Mutations in a minibinder against a Thermoplasmata DUF2250 protein

The starting design was a 66-residue minibinder, two helices joined by a loop, set against a largely helical site on a DUF2250 domain-containing protein from a Thermoplasmata archaeon. Nothing was tested at the bench: all structures and effects on binding were computed.

Target: MYRHPKWMIMMAERELRELVLEILREEGDLTIAGMVRQLDKRGVKHHRLTVTGYLHAMADMGYLEVRSVPPAKLFSLRSSPKRTLYGVVGECARRITGGVGPSAVELTVGTLERVLDRPVFMSEVAEAGFTRTGNLRQLGKKERAEVAKHLEKCGVDVREGEPMFRAREVDTEKVDRLLDEALLDAMDARGERPREVVQTALTLEQFG

Starting design: MRREERRELRELLEEAREYRARREEALRRIGRGPDGDVSEDAVIAILKAAFYARFVRRAERVLERA

Predicted complex (target, then binder):
Amino acid sequence: MYRHPKWMIMMAERELRELVLEILREEGDLTIAGMVRQLDKRGVKHHRLTVTGYLHAMADMGYLEVRSVPPAKLFSLRSSPKRTLYGVVGECARRITGGVGPSAVELTVGTLERVLDRPVFMSEVAEAGFTRTGNLRQLGKKERAEVAKHLEKCGVDVREGEPMFRAREVDTEKVDRLLDEALLDAMDARGERPREVVQTALTLEQFG
Amino acid sequence: MRREERRELRELLEEAREYRARREEALRRIGRGPDGDVSEDAVIAILKAAFYARFVRRAERVLERA
């Protein structure tokens, strides 16, 4: 049995991410140069440009805040309100697809459809961080009415007139990757250890 | 597959099924109903359910082949 390169890359990235977060918990805020020094103290040497790119990417993904204190920028842990399922999924989709375009919207809705086992409301698309629906399939009047009736029986709040969507085509492998990333992100934000989940995945790959 | 390995996989599978079984409670906590307050525990629970559902299906296929 050999490991899938995706899991090795994911784990290496998460180990560096975890280290950066730990350093910021201890230091509060740091400049890029400060972070380079803290990583170096722990035997992790990266070029300044690599650390710069990594810190900005982490900020874009919602892990860090950036504050300009000229001539420098300070990075600190994001002291944010609770992260929602929609926010976590949307953020991961933007990371996986590299933007906020139709691919990210469709991946987001396809993933939410699987997790929630229902069509996705317009307000949920908005909460995931998207203002456009791209190529999503909007439910027609009859289908919407049938789904809404069922969801109200299940206790799901359905606002009159709110559009509902399904993804048209979704890459299942990207959905699986998104769900793995989202789970690890959510656990990291809570300070939970992800090793159990990662070990389960590796055990499954070992058997084949 | 050795008998010890099959037993260990079955034990992991049982644990995974317990997480999957919590899915409806997690959905209730996240949902859009009158009690739909989003919590990080509910987010993690539903994401774990989705993760373990994939594990359960793969583990079942492995046990059927062995």

The binder's second helix supplied most of the interface. Its Ile44, Leu47, Lys48, Phe51 and Phe55 lay along a mostly hydrophobic target surface including Leu183, Met187, Val197 and Leu204, while its Arg54 formed salt bridges with target Asp176 and Asp180. The first helix reached target Phe207 near one end and target Leu85, Val115 and Leu116 near the other. Each trial mutated the incumbent, the best design up to that point. Below, residues belong to the binder unless assigned to the target.

Trial 1. Owing to p.Arg23His/p.Glu40Tyr/p.Arg54His, the complex was predicted to weaken greatly, and the starting design was retained. The variant could not be placed reliably. Arg23 had hydrogen-bonded to the backbone of target Val115, Glu40 had rested on target Arg190, and Arg54 had paired with two target aspartates. Histidine is shorter than arginine and usually uncharged, so it probably could not sustain those salt bridges.

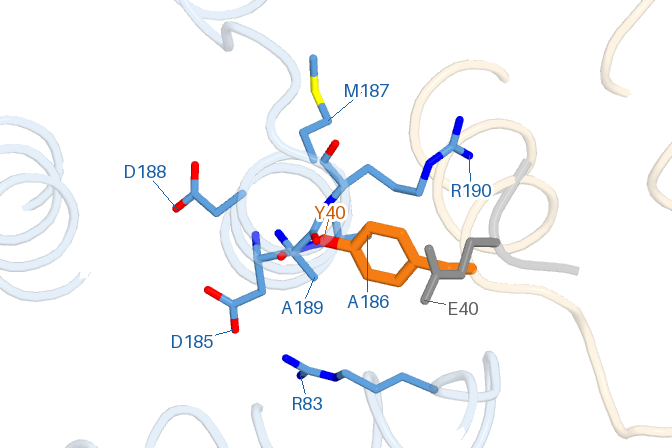
p.Glu40Tyr overlaid on the earlier pose near target Arg83, Ala189 and Arg190, with the old side chain gray, the new one orange and target residues blue. In every panel, a dashed line is a polar contact in that particular model; the discussion ignores those that don't recur across predictions.

Trial 2. For binding to the target, p.Glu15Asp/p.Phe51Ala/p.Tyr52Pro was predicted to be highly detrimental, and it was discarded. No dependable pose emerged. Phe51 had covered target Leu183, Val197, Thr200 and Ala201, which alanine is too small to span. Proline, replacing a tyrosine that touched target Thr200, may also have distorted the helix. Asp15 preserved a negative charge that had sat near target Glu196.

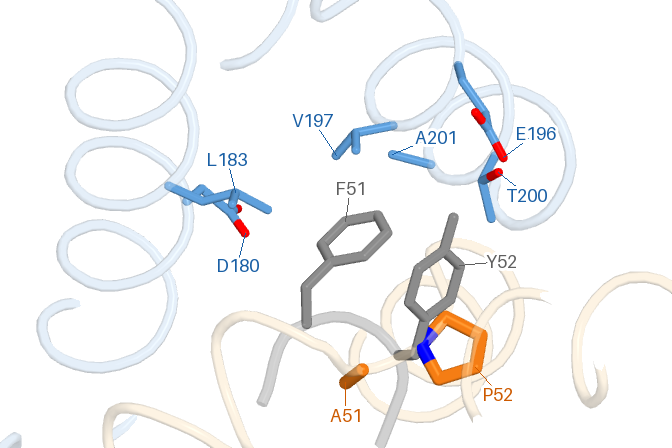
p.Phe51Ala/p.Tyr52Pro overlaid on the earlier pose beside target Leu183, Val197, Thr200 and Ala201.

Trial 3. The model suggested that p.Glu5Asp/p.Ala50Ser/p.Ala59Arg left affinity lower than before, so the incumbent stood. Position 5 lost its contact with target Phe207, and Arg59 found no lasting partner where alanine had grazed target Leu204. Ser50 only brushed target Leu179, against which alanine had packed; a hydroxyl probably suited that nonpolar neighbor poorly.

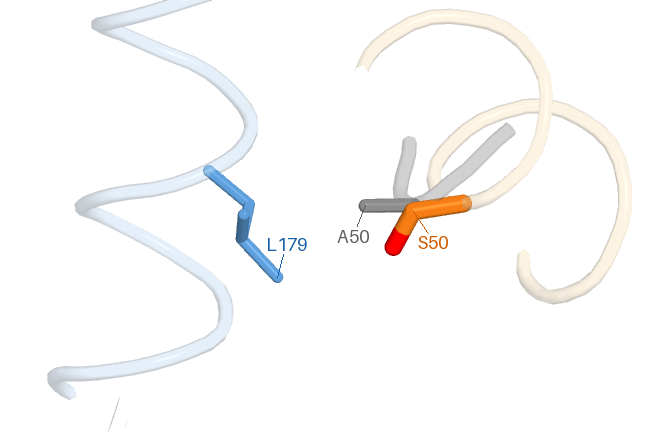
p.Ala50Ser beside target Leu179.

Trial 4. With p.Asp41Glu/p.Val43Ile/p.Val62Ile, the modelled complex strengthened, and this variant became the incumbent. Each mutation added one carbon while preserving chemical character. Ile43 reached target Thr84 as well as Leu85, Ile62 stayed on target Phe207, and Glu41 lay against target Arg190, giving up aspartate's salt bridge but also its proximity to the like-charged target Glu192. Elsewhere, Lys48 gained a salt bridge to target Glu192, and Arg32 a hydrogen bond to the backbone of target Asp157. Any of these changes could have contributed.

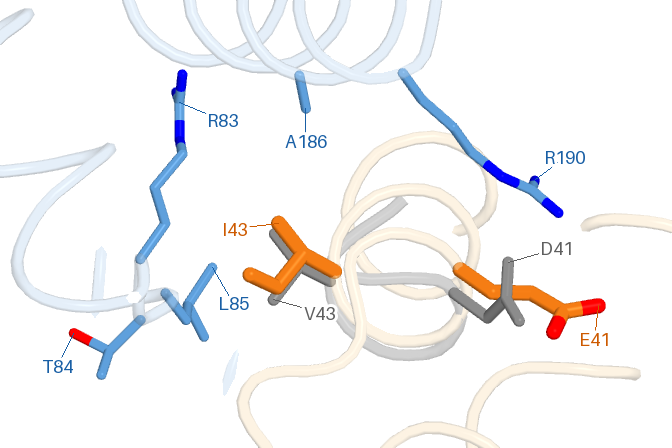
p.Val43Ile/p.Asp41Glu with target Thr84, Leu85 and Arg190.

Trial 5. The combination p.Tyr19Trp/p.Ile30Leu/p.Arg58Ala was detrimental to predicted binding and was not kept. Ile30 had packed against target Leu85, whereas the differently branched leucine merely skimmed target Tyr86 and Leu116. Ala58 fell short of target Leu204, which arginine had reached, and Trp19 lost tyrosine's faint contact with target Glu196. Leu27 also left target Leu116, suggesting looser packing near the loop.

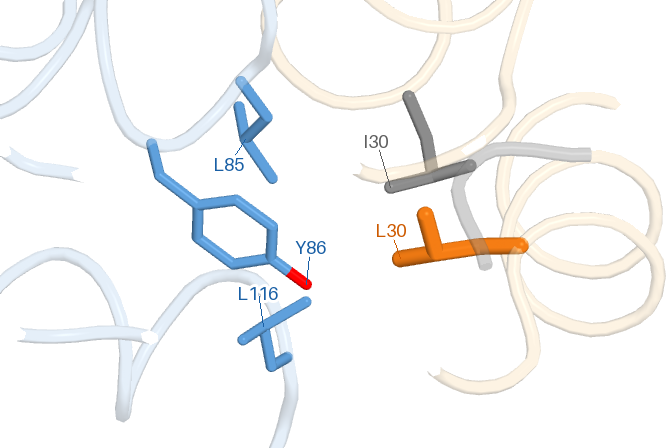
p.Ile30Leu among target Leu85, Tyr86 and Leu116.

Trial 6. According to the model, p.Glu5Arg/p.Arg32Gln/p.Ile44Gln left affinity far lower than before, and the incumbent was unchanged. The variant's position on the target was uncertain. Arg32 had lain against target Phe121 and Val156 and formed a salt bridge with target Glu162, which neutral glutamine cannot do. Gln44 put a polar amide where isoleucine had fitted against target Ala186, Met187 and Arg190, and Arg5 reversed the charge beside target Phe207.

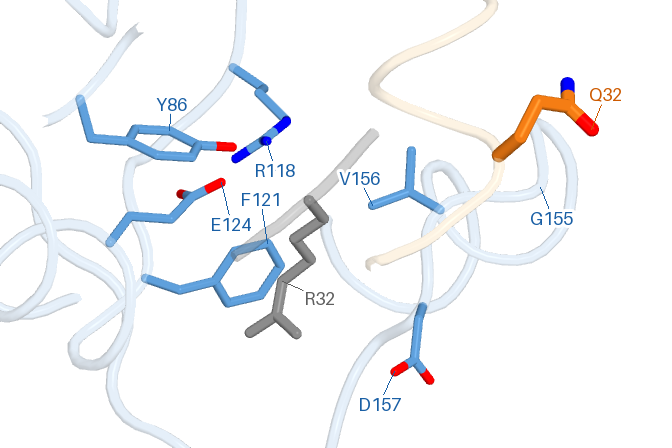
p.Arg32Gln overlaid on the earlier pose near target Phe121, Val156 and Asp157.

Trial 7. Owing to p.Ile43Val/p.Lys48Ala/p.Tyr52Phe, the computed complex weakened, and the variant was dropped. Val43 held target Leu85 but not Thr84. Ala48 still touched target Leu183 but lost both Met187 and the salt bridge to Glu192. Phe52 moved from target Thr200 to Val197 and Ala201, which apparently did not compensate for the shortened side chains.

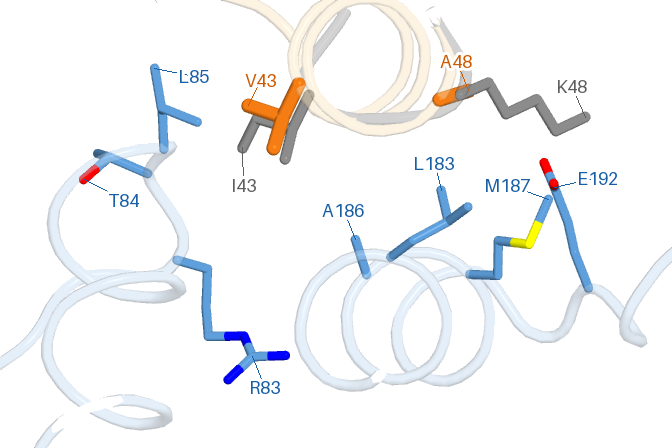
p.Ile43Val/p.Lys48Ala with target Thr84, Leu85, Leu183, Met187 and Glu192.

Trial 8. For predicted binding, p.Arg2Thr/p.Glu5Asn/p.Lys48Ala was detrimental, leaving the incumbent in place. Position 2 had no persistent contact in either form, and Asn5 remained on target Phe207. Ala48 again gave up target Met187 and Glu192. The repeated loss suggested that lysine served twice here, packing through its hydrocarbon stem and pairing through its charged tip, although the mutation was never tested alone.

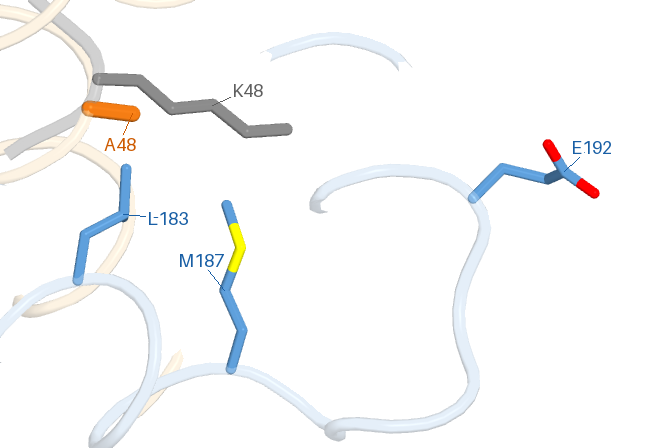
p.Lys48Ala facing target Leu183, Met187 and Glu192.

Trial 9. The model indicated that p.Gly31Leu/p.Lys48His/p.Arg58Met left affinity much lower than before, and the variant was rejected. It had no trustworthy pose. Histidine lacked the reach and steady charge that Lys48 had offered target Glu192, and Met58 replaced an arginine resting on target Leu204. Gly31 had just touched target Tyr86, and leucine may have crowded or stiffened the loop there.

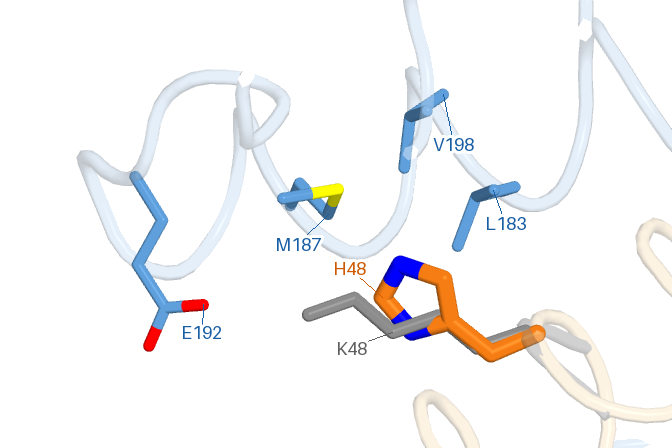
p.Lys48His near target Leu183, Met187 and Glu192.

Trial 10. With p.Tyr19Phe/p.Glu40Pro/p.Ile44Phe, the complex was expected to weaken severely, so the incumbent remained. Its arrangement could not be modelled with confidence. Tyr19 had only grazed target Glu196, and Glu40 target Arg83, Ala189 and Arg190. Ile44 was more closely engaged, and a rigid ring may not have fitted its place against target Ala186 and Met187. Proline could also have disturbed the start of the second helix.

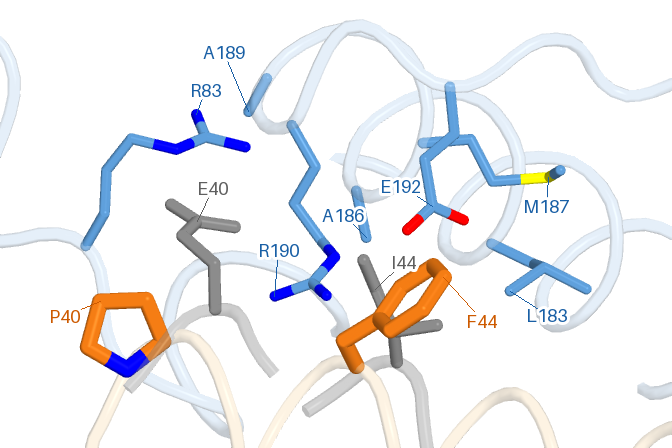
p.Ile44Phe/p.Glu40Pro with target Arg83, Ala186, Met187 and Arg190.

Trial 11. For binding to the target, p.Arg32Glu/p.Glu41Gln/p.Lys48Val was computed to be strongly detrimental, and it was set aside. No convincing complex resulted. Glu32 reversed the charge that had paired with target Glu162, Val48 removed the partner of target Glu192, and Gln41 neutralized an acid beside target Arg190. Poorer charge complementarity was a plausible cause.

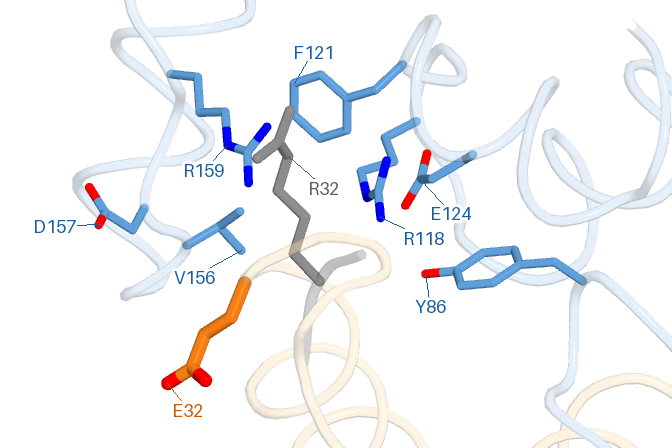
p.Arg32Glu near target Phe121, Val156, Asp157 and Arg159.

Trial 12. The model suggested that p.Glu40Leu/p.Ile43Tyr/p.Leu47Val left affinity far below that of the incumbent, which was retained. The binding geometry was unresolved. Tyrosine may have been too bulky for the place Ile43 held against target Thr84 and Leu85, and valine too short to bridge target Leu85, Ala182 and Leu183 as Leu47 had. Leu40 replaced a glutamate only lightly touching target Arg83, Ala189 and Arg190.

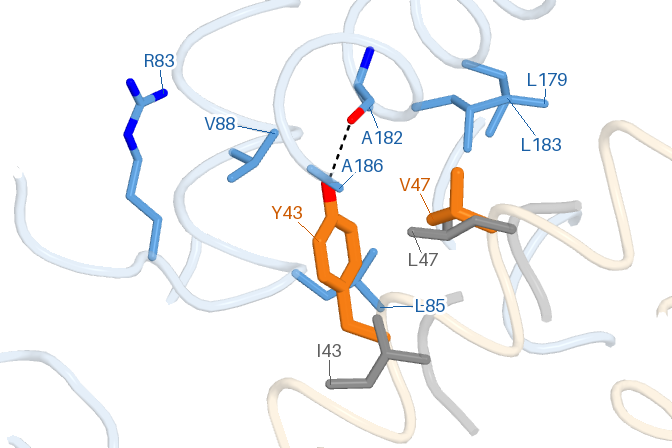
p.Ile43Tyr/p.Leu47Val among target Leu85, Ala182, Leu183 and Ala186.

Trial 13. Owing to p.Arg23His/p.Arg58Ser/p.Ile62Val, the modelled complex weakened, and none of these mutations was carried forward. His23 lost the hydrogen bond to the backbone of target Val115, probably for lack of reach, and nearby Leu27 and Ile30 came away from target Leu116 and Leu85, respectively. Ser58 still met target Leu204, but Val62 made only glancing contact with target Phe207.

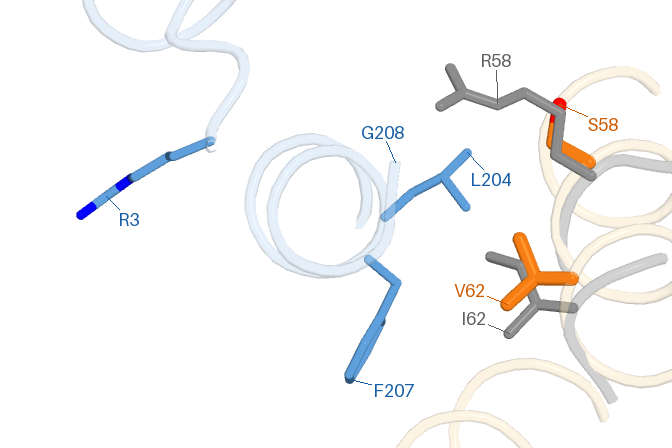
p.Arg58Ser/p.Ile62Val beside target Leu204 and Phe207.

Trial 14. For predicted binding, p.Glu5Asp/p.Glu11Arg/p.Asp35Asn was beneficial, and the variant became the incumbent. Asp5 kept glutamate's contact with target Phe207, unlike in trial 3, while positions 11 and 35 had no stable target partner before or after. The contacts therefore did not explain the gain.

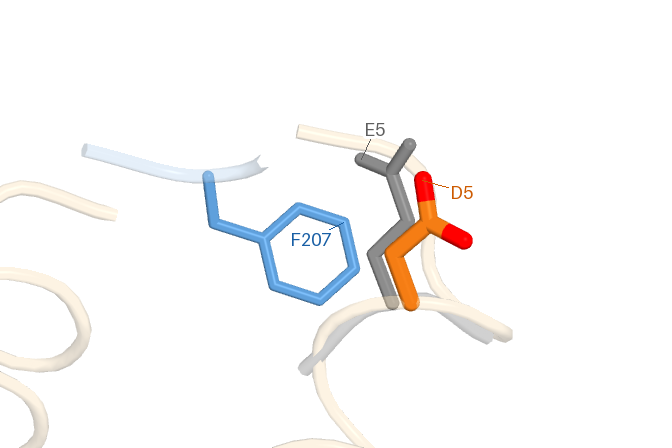
p.Glu5Asp beside target Phe207.

Trial 15. The model indicated that p.Leu12Ile/p.Glu40Leu/p.Val56Gly left affinity higher than before, and this variant took over as incumbent. Glu40 had by then rested on target Arg190 and hydrogen-bonded to its backbone. Leucine exchanged that bond for wider packing against target Arg83, Ala189 and Arg190, plausibly using the arginines' hydrocarbon stems. This pointed to the other mutations as the likelier problem in trial 12. Position 12 shifted from target Thr203 to Thr200, and position 56 remained outside the interface. Elsewhere, Glu8 reached target Thr203 and Arg58 hydrogen-bonded to the backbone of target Leu204, so no single mutation could be credited.

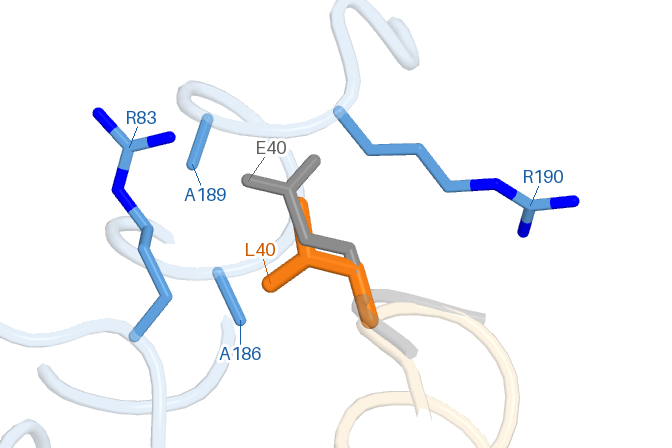
p.Glu40Leu with target Arg83, Ala189 and Arg190.

Trial 16. With p.Arg10Glu/p.Glu15Leu/p.Phe55Met, the predicted complex stayed about as strong as before, and the incumbent was kept. Leu15 packed against target Glu196, removing a like-charge pairing, while Met55 held target Thr200 and Leu204 but lost phenylalanine's contact with Ala201. Position 10 had no regular contact either way. A small gain and a small loss may have cancelled.

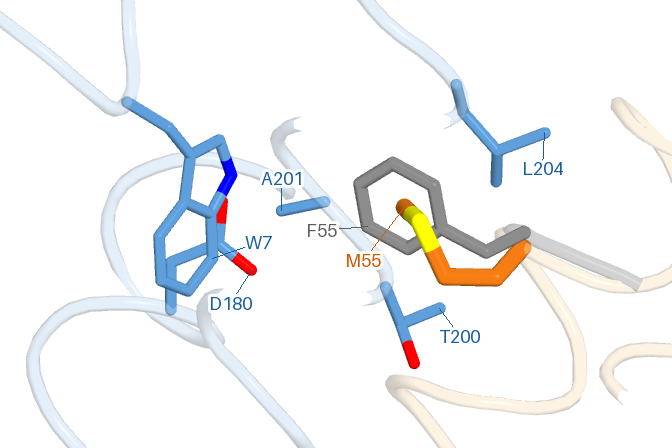
p.Phe55Met near target Thr200, Ala201 and Leu204.

The best design combined the mutations of trials 4, 14 and 15. It was predicted to bind far better than the starting design, with a confidently modelled interface.

Final design: MRREDRRELRRILEEAREYRARREEALRRIGRGPNGDVSLEAIIAILKAAFYARFGRRAERILERA

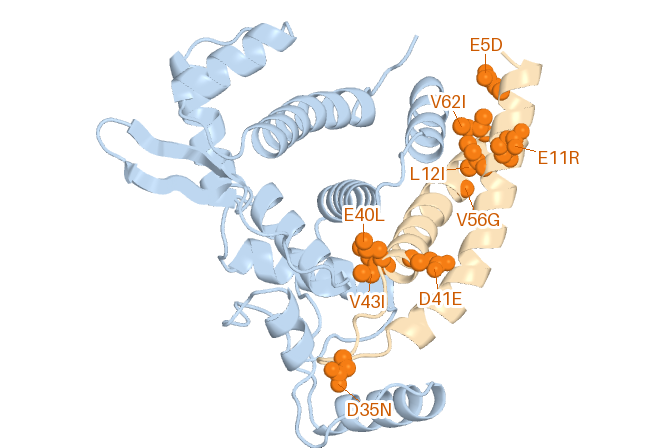
The whole final complex, with the target pale blue, the binder pale orange and side chains differing from the start shown as orange spheres.

Although mutations were always assessed in groups, the predictions favored a closely fitted hydrophobic face on the second helix. This meant leucine at 40 against target Arg83, Ala189 and Arg190, medium-sized aliphatic residues at 43, 44 and 47 against target Leu85 and the Ala182 to Met187 stretch, and alanine at 50 beside target Leu179. Phenylalanine at 51 covered target Leu183 and Val197, a large nonpolar residue at 55 met target Leu204, and isoleucine at 62 met target Phe207.

Around that face, the predictions favored long, positive side chains: Arg32 for target Glu162, Lys48 for target Glu192, Arg54 for target Asp176 and Asp180, and Arg23 and Arg58 for backbone hydrogen bonds to target Val115 and Leu204. They argued against shortening these residues or removing their charge, placing aromatic rings at 43 or 44, making 44 or 50 polar, shrinking 47 or 51, and introducing proline into the second helix.